# Fitting a minibinder to a mixed surface on a Sulfurimonas hydrolase

The chemical problem at this site is that greasy and aromatic side chains lie interspersed with lysines and an arginine. A binder has to cover the nonpolar surface while leaving those charges either paired or in water. The target is an alpha/beta hydrolase from an unclassified Sulfurimonas, possibly just one domain of it, and the binder is a 69-residue minibinder.

Target sequence: MKFYSGFSLKNEEYLFEAFLKQGAYTVSGFSYGTIKALKYTQEQLKLGKRVDTLQLLSPVFFEKQGGKFHRVQMMYYTKDRKKYMHNFIKTCFMPYAVKELEFQKEKKEELEELLSYQWSVPDLLELQSKGVNIEVYLGSKDAVIDVEEARKLFLDVATVTYIKEANHFLQLS

Starting binder: MTKYEKLKESIKDMSPADQIKAIVKVLMSDEELGDDEENIFKLLDGVIDLHLKLGGEFPEFSPYFIFGP

Predicted starting complex, target first:
Amino acid sequence: MKFYSGFSLKNEEYLFEAFLKQGAYTVSGFSYGTIKALKYTQEQLKLGKRVDTLQLLSPVFFEKQGGKFHRVQMMYYTKDRKKYMHNFIKTCFMPYAVKELEFQKEKKEELEELLSYQWSVPDLLELQSKGVNIEVYLGSKDAVIDVEEARKLFLDVATVTYIKEANHFLQLS
Amino acid sequence: MTKYEKLKESIKDMSPADQIKAIVKVLMSDEELGDDEENIFKLLDGVIDLHLKLGGEFPEFSPYFIFGP
């Protein structure tokens, strides 16, 4: 199993133990890490290597936001990185209590990428045609991503598990 | 009443930090301020500086980060 961490995070896969499939042919990602998980899967298939399952946990989704949203996010980040990152982590846990995490320093370019990322339905359909089972997990209370628009897009191309009352970390408490 | 006067009246009893937050919200949503995107972002740059300087409660990161419920 290969797991790709979210923005500014490391070693958080234990939070998803109930959802993560064990196995040599499962690729998983959380939030920003879902972009890397998809890229790794595409690269493995190009090399003729096997991927059975791609798990996307709370995948980044801001496609319906305009350029003002993106630039305002970057303005707050560049003007006060620490406060922005503190608010980001707090928002990930909302509406529930913040829990301890391991952090790694994020890159501005990663924030720019995650805010502007657009999922390609043709690319996802191609993975399915090559035998990849795509699983998407979404929390109805996710305060970070546009969960309802993500659900709409992914229902056409994946098995979507929509968890009522779950936050961005897919927690119920 | 002008658009400016309406905004001024609607925020007059808010804390300074909340007034700035409301102004940022209007600037992000208002299509009638004109289509000069760069002038809007110059205004946002200055207003966000003031918001951070005043130490007001930071908006949540969501897609509705500044315009939350």

All the structures and binding effects I describe are computed predictions, and none has been measured. The binder meets the target with helix 2, helix 3 and a long C-terminal loop. Each variant is built on the best binder so far, the working design, and compared with it. Mutations are always in the binder, and I flag target residues as such.

## Helix 3 and the loop beyond it

I'd call F41H with F65W neutral for predicted binding. On helix 3, F41 lies against target K68, R71 and M75, whereas histidine keeps only R71, adding a hydrogen bond to it. In the loop, the larger ring at 65 moves from target Q73 to V72. Gains and losses may cancel, and neither mutation is kept.

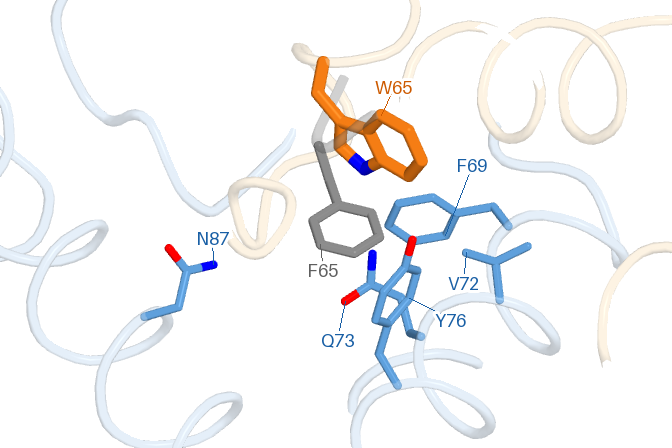
F65W near target F69, V72, Q73 and Y76, with the old side chain gray, the new one orange and target residues blue. Throughout, dashed lines are the polar contacts of just the one model drawn; the description keeps to bonds found in a majority of the models.

All told, the F41V variant is predicted to bind no differently. Valine loses target K68 but still reaches R71 and M75, which suggests that a smaller nonpolar group can do much of the ring's job. The working design keeps F41.

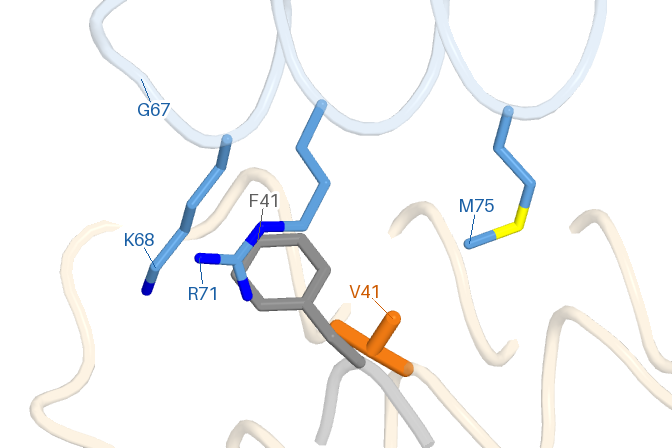
F41V beside target K68, R71 and M75.

The F58L variant is expected to bind about as well as the working design. This loop phenylalanine nestles among target Y76, K83, Y84 and N87, and leucine retains all but Y84. Aromaticity seems dispensable here, though giving it up gains nothing.

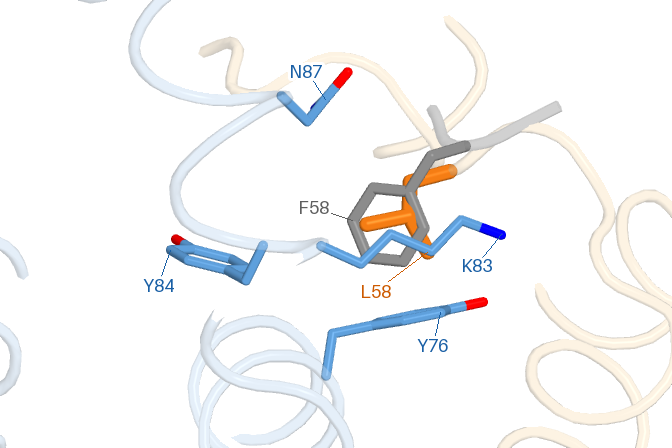
F58L among target Y76, K83, Y84 and N87.

I'd call E60R, also in the loop, a draw in the predictions. Glutamate and arginine both rest against target M94, so the contact probably relies on their methylene groups and cares little about charge.

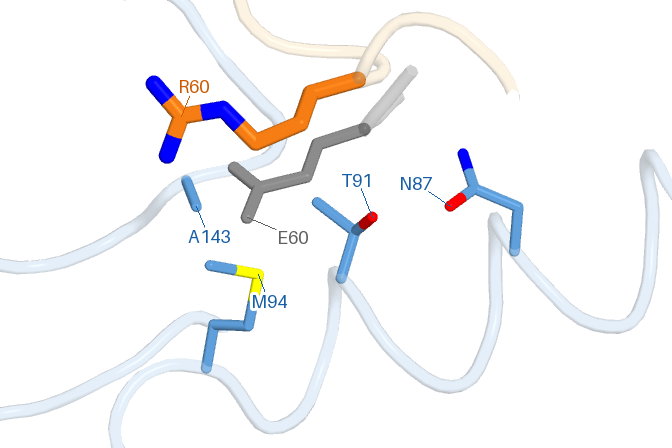
E60R with target N87, T91, M94 and A143.

Taken together, E38Y and E60V weaken predicted binding. In the working design, E38 on helix 3 forms a salt bridge with target R71, and E60 leans on target M94. The variant cannot be placed reliably, so I have no new contacts to read. Losing the salt bridge is a plausible cause, but I can't separate it from the change at 60.

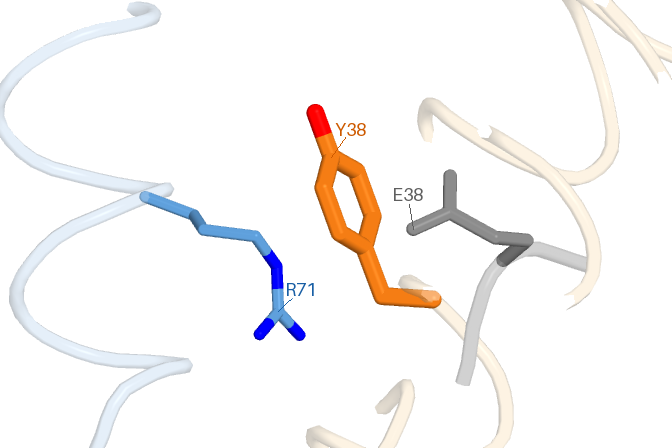
E38Y and target R71.

The L44Q variant is expected to bind less avidly than the working design. L44, on helix 3, only grazes target V72 and M75, yet with glutamine no dependable binding mode emerges. My inference is that a polar amide is unwelcome beside these nonpolar groups, or that it disturbs the binder's own packing.

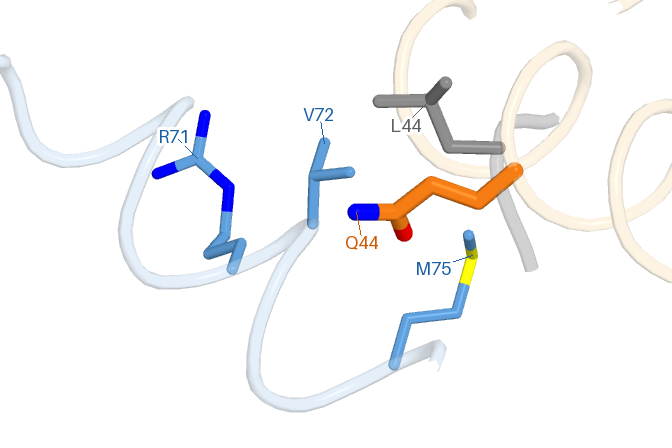
L44Q near target R71, V72 and M75.

I'd rate D45K with P63K neutral for computed binding. On helix 3, D45 makes a salt bridge and a backbone hydrogen bond with target K79. Lysine instead lies along target M75 and K79, bringing like charges together. In the loop, K63 gives up the proline's hold on target F62 and V144. New contacts elsewhere, such as binder E37 against target K68, may compensate.

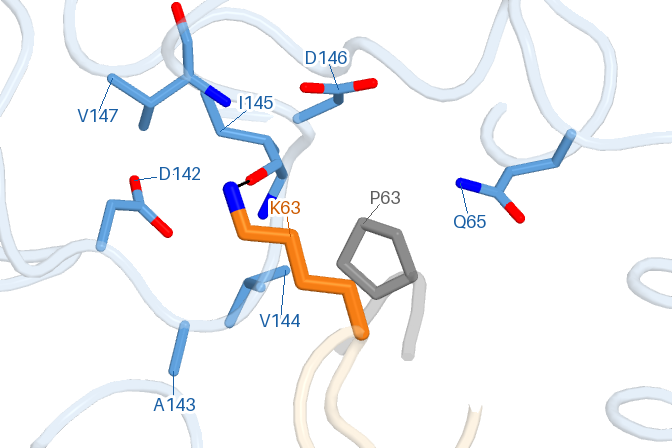
P63K with target Q65 and the stretch from D142 to V147.

All told, the variant carrying E38W, D45E, G55A and P59K binds more weakly in the model. E38 and D45 originally pair with target R71 and K79, while loop residues G55 and P59 skim target K83 and N87. The new complex is too uncertain to interpret. E38 is lost again, but any of these mutations could be responsible.

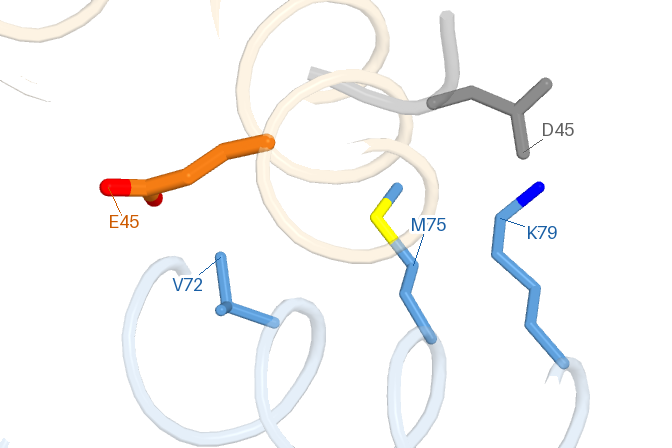
D45E, overlaid on the earlier design's pose, with target V72, M75 and K79.

## The C-terminal loop and the neighboring helices

The I66V variant is predicted to bind about as well as the working design. Neither side chain makes a lasting contact with the target from this loop position, so trimming one carbon understandably does little.

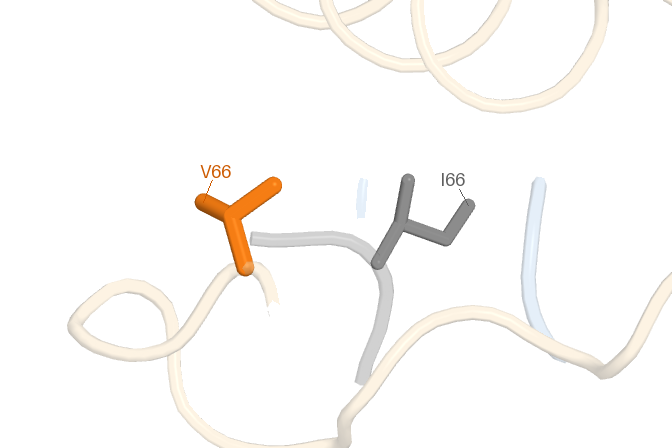
I66V, with the old binder overlaid on the new pose and no target residue near enough to draw.

I'd call P63I neutral for modelled binding. Proline sits against target F62 and V144, whereas isoleucine merely brushes target F69. The binder repositions, and its F58 leaves target Y76, K83 and Y84. The contacts don't explain why these losses cost so little.

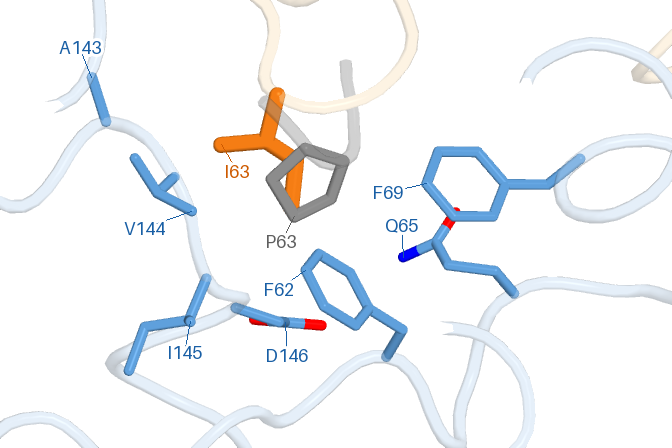
P63I with target F62, Q65, F69 and V144.

Overall, the V24I, L44G, I48V and L52F variant is predicted to bind no differently. On helix 2, I24 now reaches target V72. On helix 3, V48 loses target M75, F52 loses target Y76, and G44 has only a glancing contact with M75 as the binder shifts. Since glycine is tolerated in this company, the trouble with L44Q may lie more in what glutamine adds than in the missing leucine.

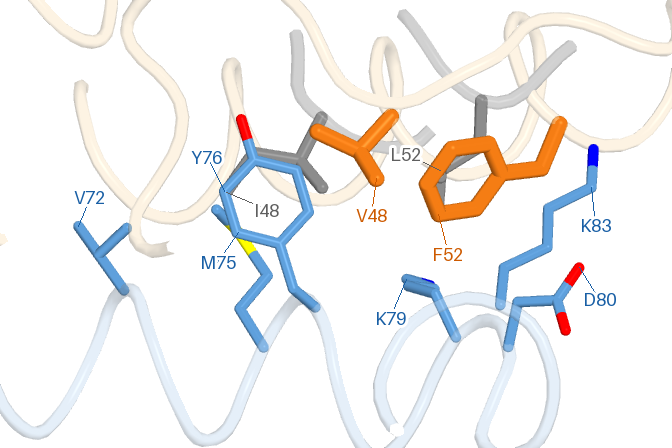
L52F and I48V along target M75, Y76, K79 and D80.

The F58H variant is expected to hold the target about as well as the working design. The more polar histidine keeps no persistent contact where phenylalanine meets target Y76, K83, Y84 and N87. Apparently a well-surrounded residue need not be essential. The working design is still the starting sequence.

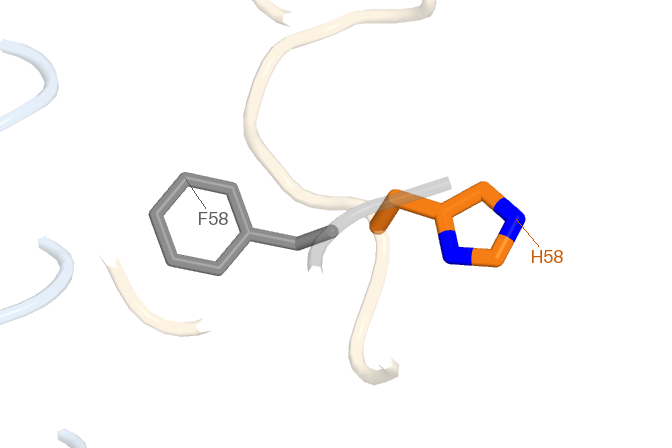
F58H, with the old binder superposed on the new pose and no target residue within drawing range.

I'd call S62E a winner for predicted binding. The loop serine hardly reaches target T91 and A143, while glutamate forms a salt bridge with target K83 and a hydrogen bond with target N87. Its length and negative charge plausibly tether the loop to this polar patch. Binder I66 also gains a backbone hydrogen bond to target Q73. S62E is carried forward.

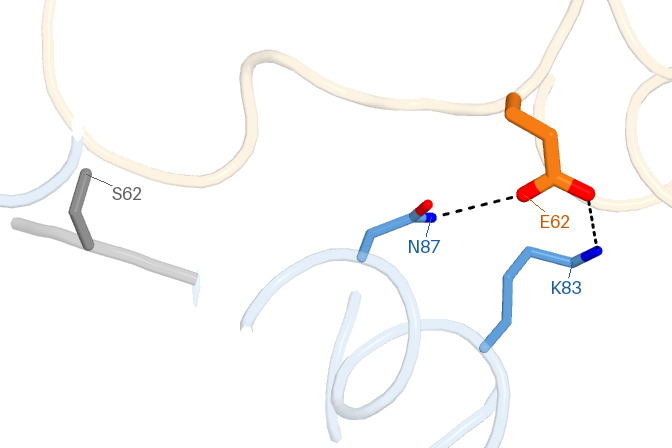
S62E with target K83 and N87, the old binder overlaid on the new pose.

All told, the G68N variant is computed to bind more strongly, and it becomes the working design. Near the binder's C terminus, glycine's main-chain hydrogen bond with target V144 gives way to a faint contact with target D146, which doesn't explain the gain. The benefit may be indirect: binder L27 and E37 now engage target K68, and F58 meets target D80, although H51 and I66 lose their hydrogen bonds to the target.

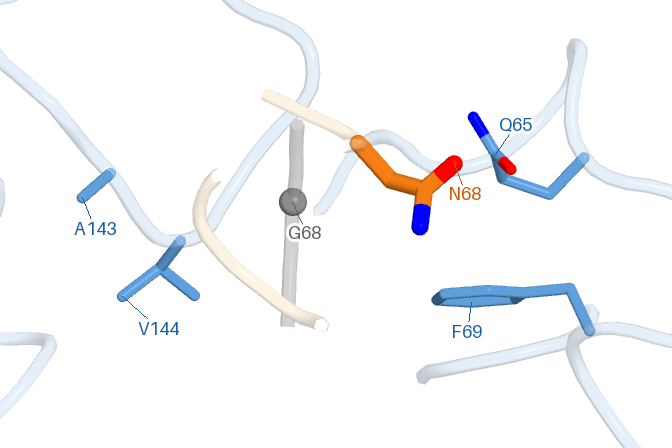
G68N near target Q65, F69, A143 and V144.

## Along the target's helical face

The variant with L33Y, D45S, I48L and F67V is predicted to bind more avidly than the working design. S45 replaces the salt bridge to target K79 with hydrogen bonding and stays against target M75. L48 covers target M75, Y76 and K79, as isoleucine does. In the loops, position 33 still only grazes target K68, and 67 stays unengaged. The binder shifts, bringing F61 onto target F62. I can't credit any single mutation, and all are kept.

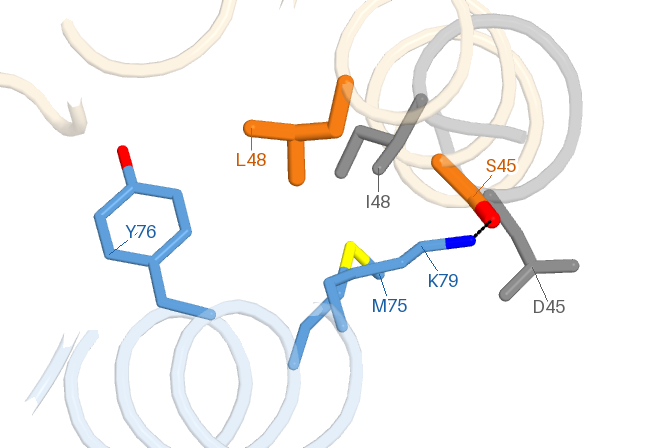
I48L and D45S against target M75, Y76 and K79.

I'd call P59E with Y64H a winning pair in the predictions. P59 contacts target Y76 and makes a backbone hydrogen bond to N87, whereas glutamate lies against target N87 and K90, where its charge may be welcome. Position 64 exchanges a marginal contact with target Q65 for packing against M94. The pose moves again, taking binder F61 to target Y76, so the gain may reflect a reseated loop. Both mutations join the working design.

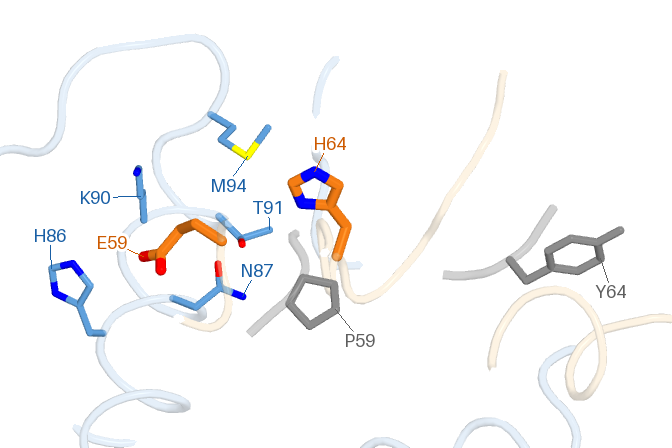
P59E and Y64H with target N87, K90 and M94, the old binder overlaid on the new pose.

Taken together, E38R, L44Y, E59K and P63L make predicted binding far weaker. In the working design, E38 pairs with target R71, L44 meets target M75, E59 lies by target N87 and K90, and P63 rests on target Y76 and N87. The variant has no trustworthy placement. Positive charges facing R71 and K90 could be repelled, and a bulky, polar-tipped tyrosine may not fit at 44, but these causes remain entangled.

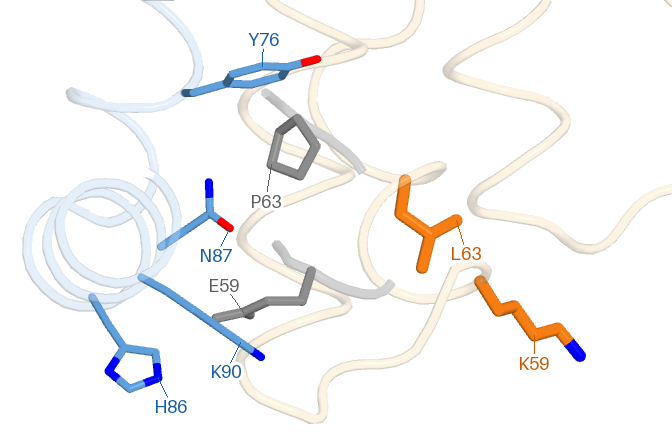
E59K and P63L, overlaid on the earlier design's pose, with target Y76, H86, N87 and K90.

The F41A and F65Y variant is expected to bind far less avidly than the working design. F41 lies against target K68 and R71, while alanine scarcely reaches R71 and M75. F65 by now sits among target F62, Y84, F88 and V144, and tyrosine holds none of them, perhaps because its hydroxyl is costly to bury. Binder E59 and H64 also lose target K90 and M94. The earlier tolerance at 41 makes me suspect F65Y, but that involved larger replacements in a different pose, so either mutation could matter.

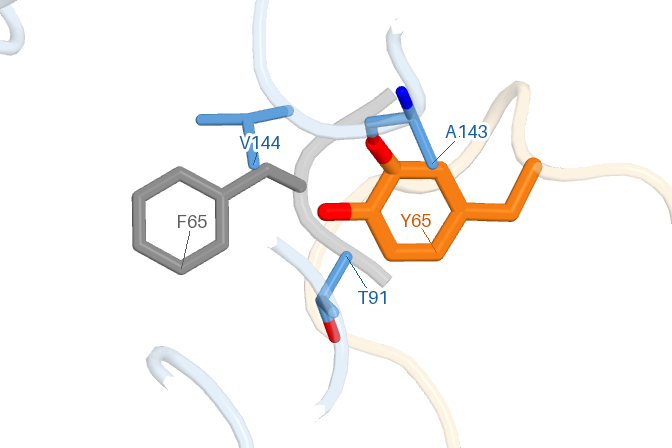
F65Y with target T91, A143 and V144, the old binder overlaid on the new pose.

## What this surface asks of a binder

The best design carries L33Y, D45S, I48L, P59E, S62E, Y64H, F67V and G68N. It is predicted to bind far better than the start, with a confidently modelled interface.

Final binder: MTKYEKLKESIKDMSPADQIKAIVKVLMSDEEYGDDEENIFKLLSGVLDLHLKLGGEFEEFEPHFIVNP

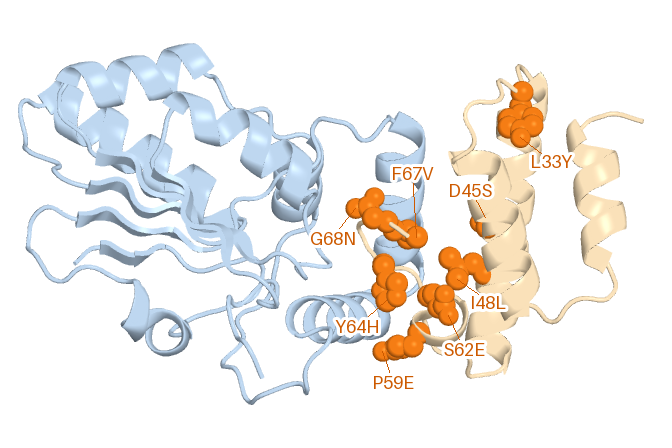
The final complex, with the target pale blue, the binder pale orange and side chains that differ from the start as orange spheres.

On the binder's helices, the predictions favor a nonpolar strip: M28 against target F69 and V72, F41 along target K68 and R71, and leucines at 44, 48 and 52 covering the target from M75 to D80. Polar partners border it, with E38 for target R71, S45 and D49 for target K79, and backbone hydrogen bonds from 27 and 29 for target K68.

In the loop, they favor F58, F61 and P63 around target Y76, a nonpolar ring at 65 among target F62, Y84, F88 and V144, and I66 beside target F62 and I145. E59 and H64, introduced together, reach target K90 and M94. Glutamate at 62 and asparagine at 68 each help as single mutations, yet neither is among the final contacts, so contacts need rereading whenever the loop moves.

The predictions argue against glutamine at 44. With less certainty about individual blame, they also argue against removing the acid at 38, putting lysine at 59 or tyrosine at 44, and combining alanine at 41 with tyrosine at 65. Overall, they favor nonpolar cover for the target's greasy patches, with acids or hydrogen-bonding groups facing its basic side chains.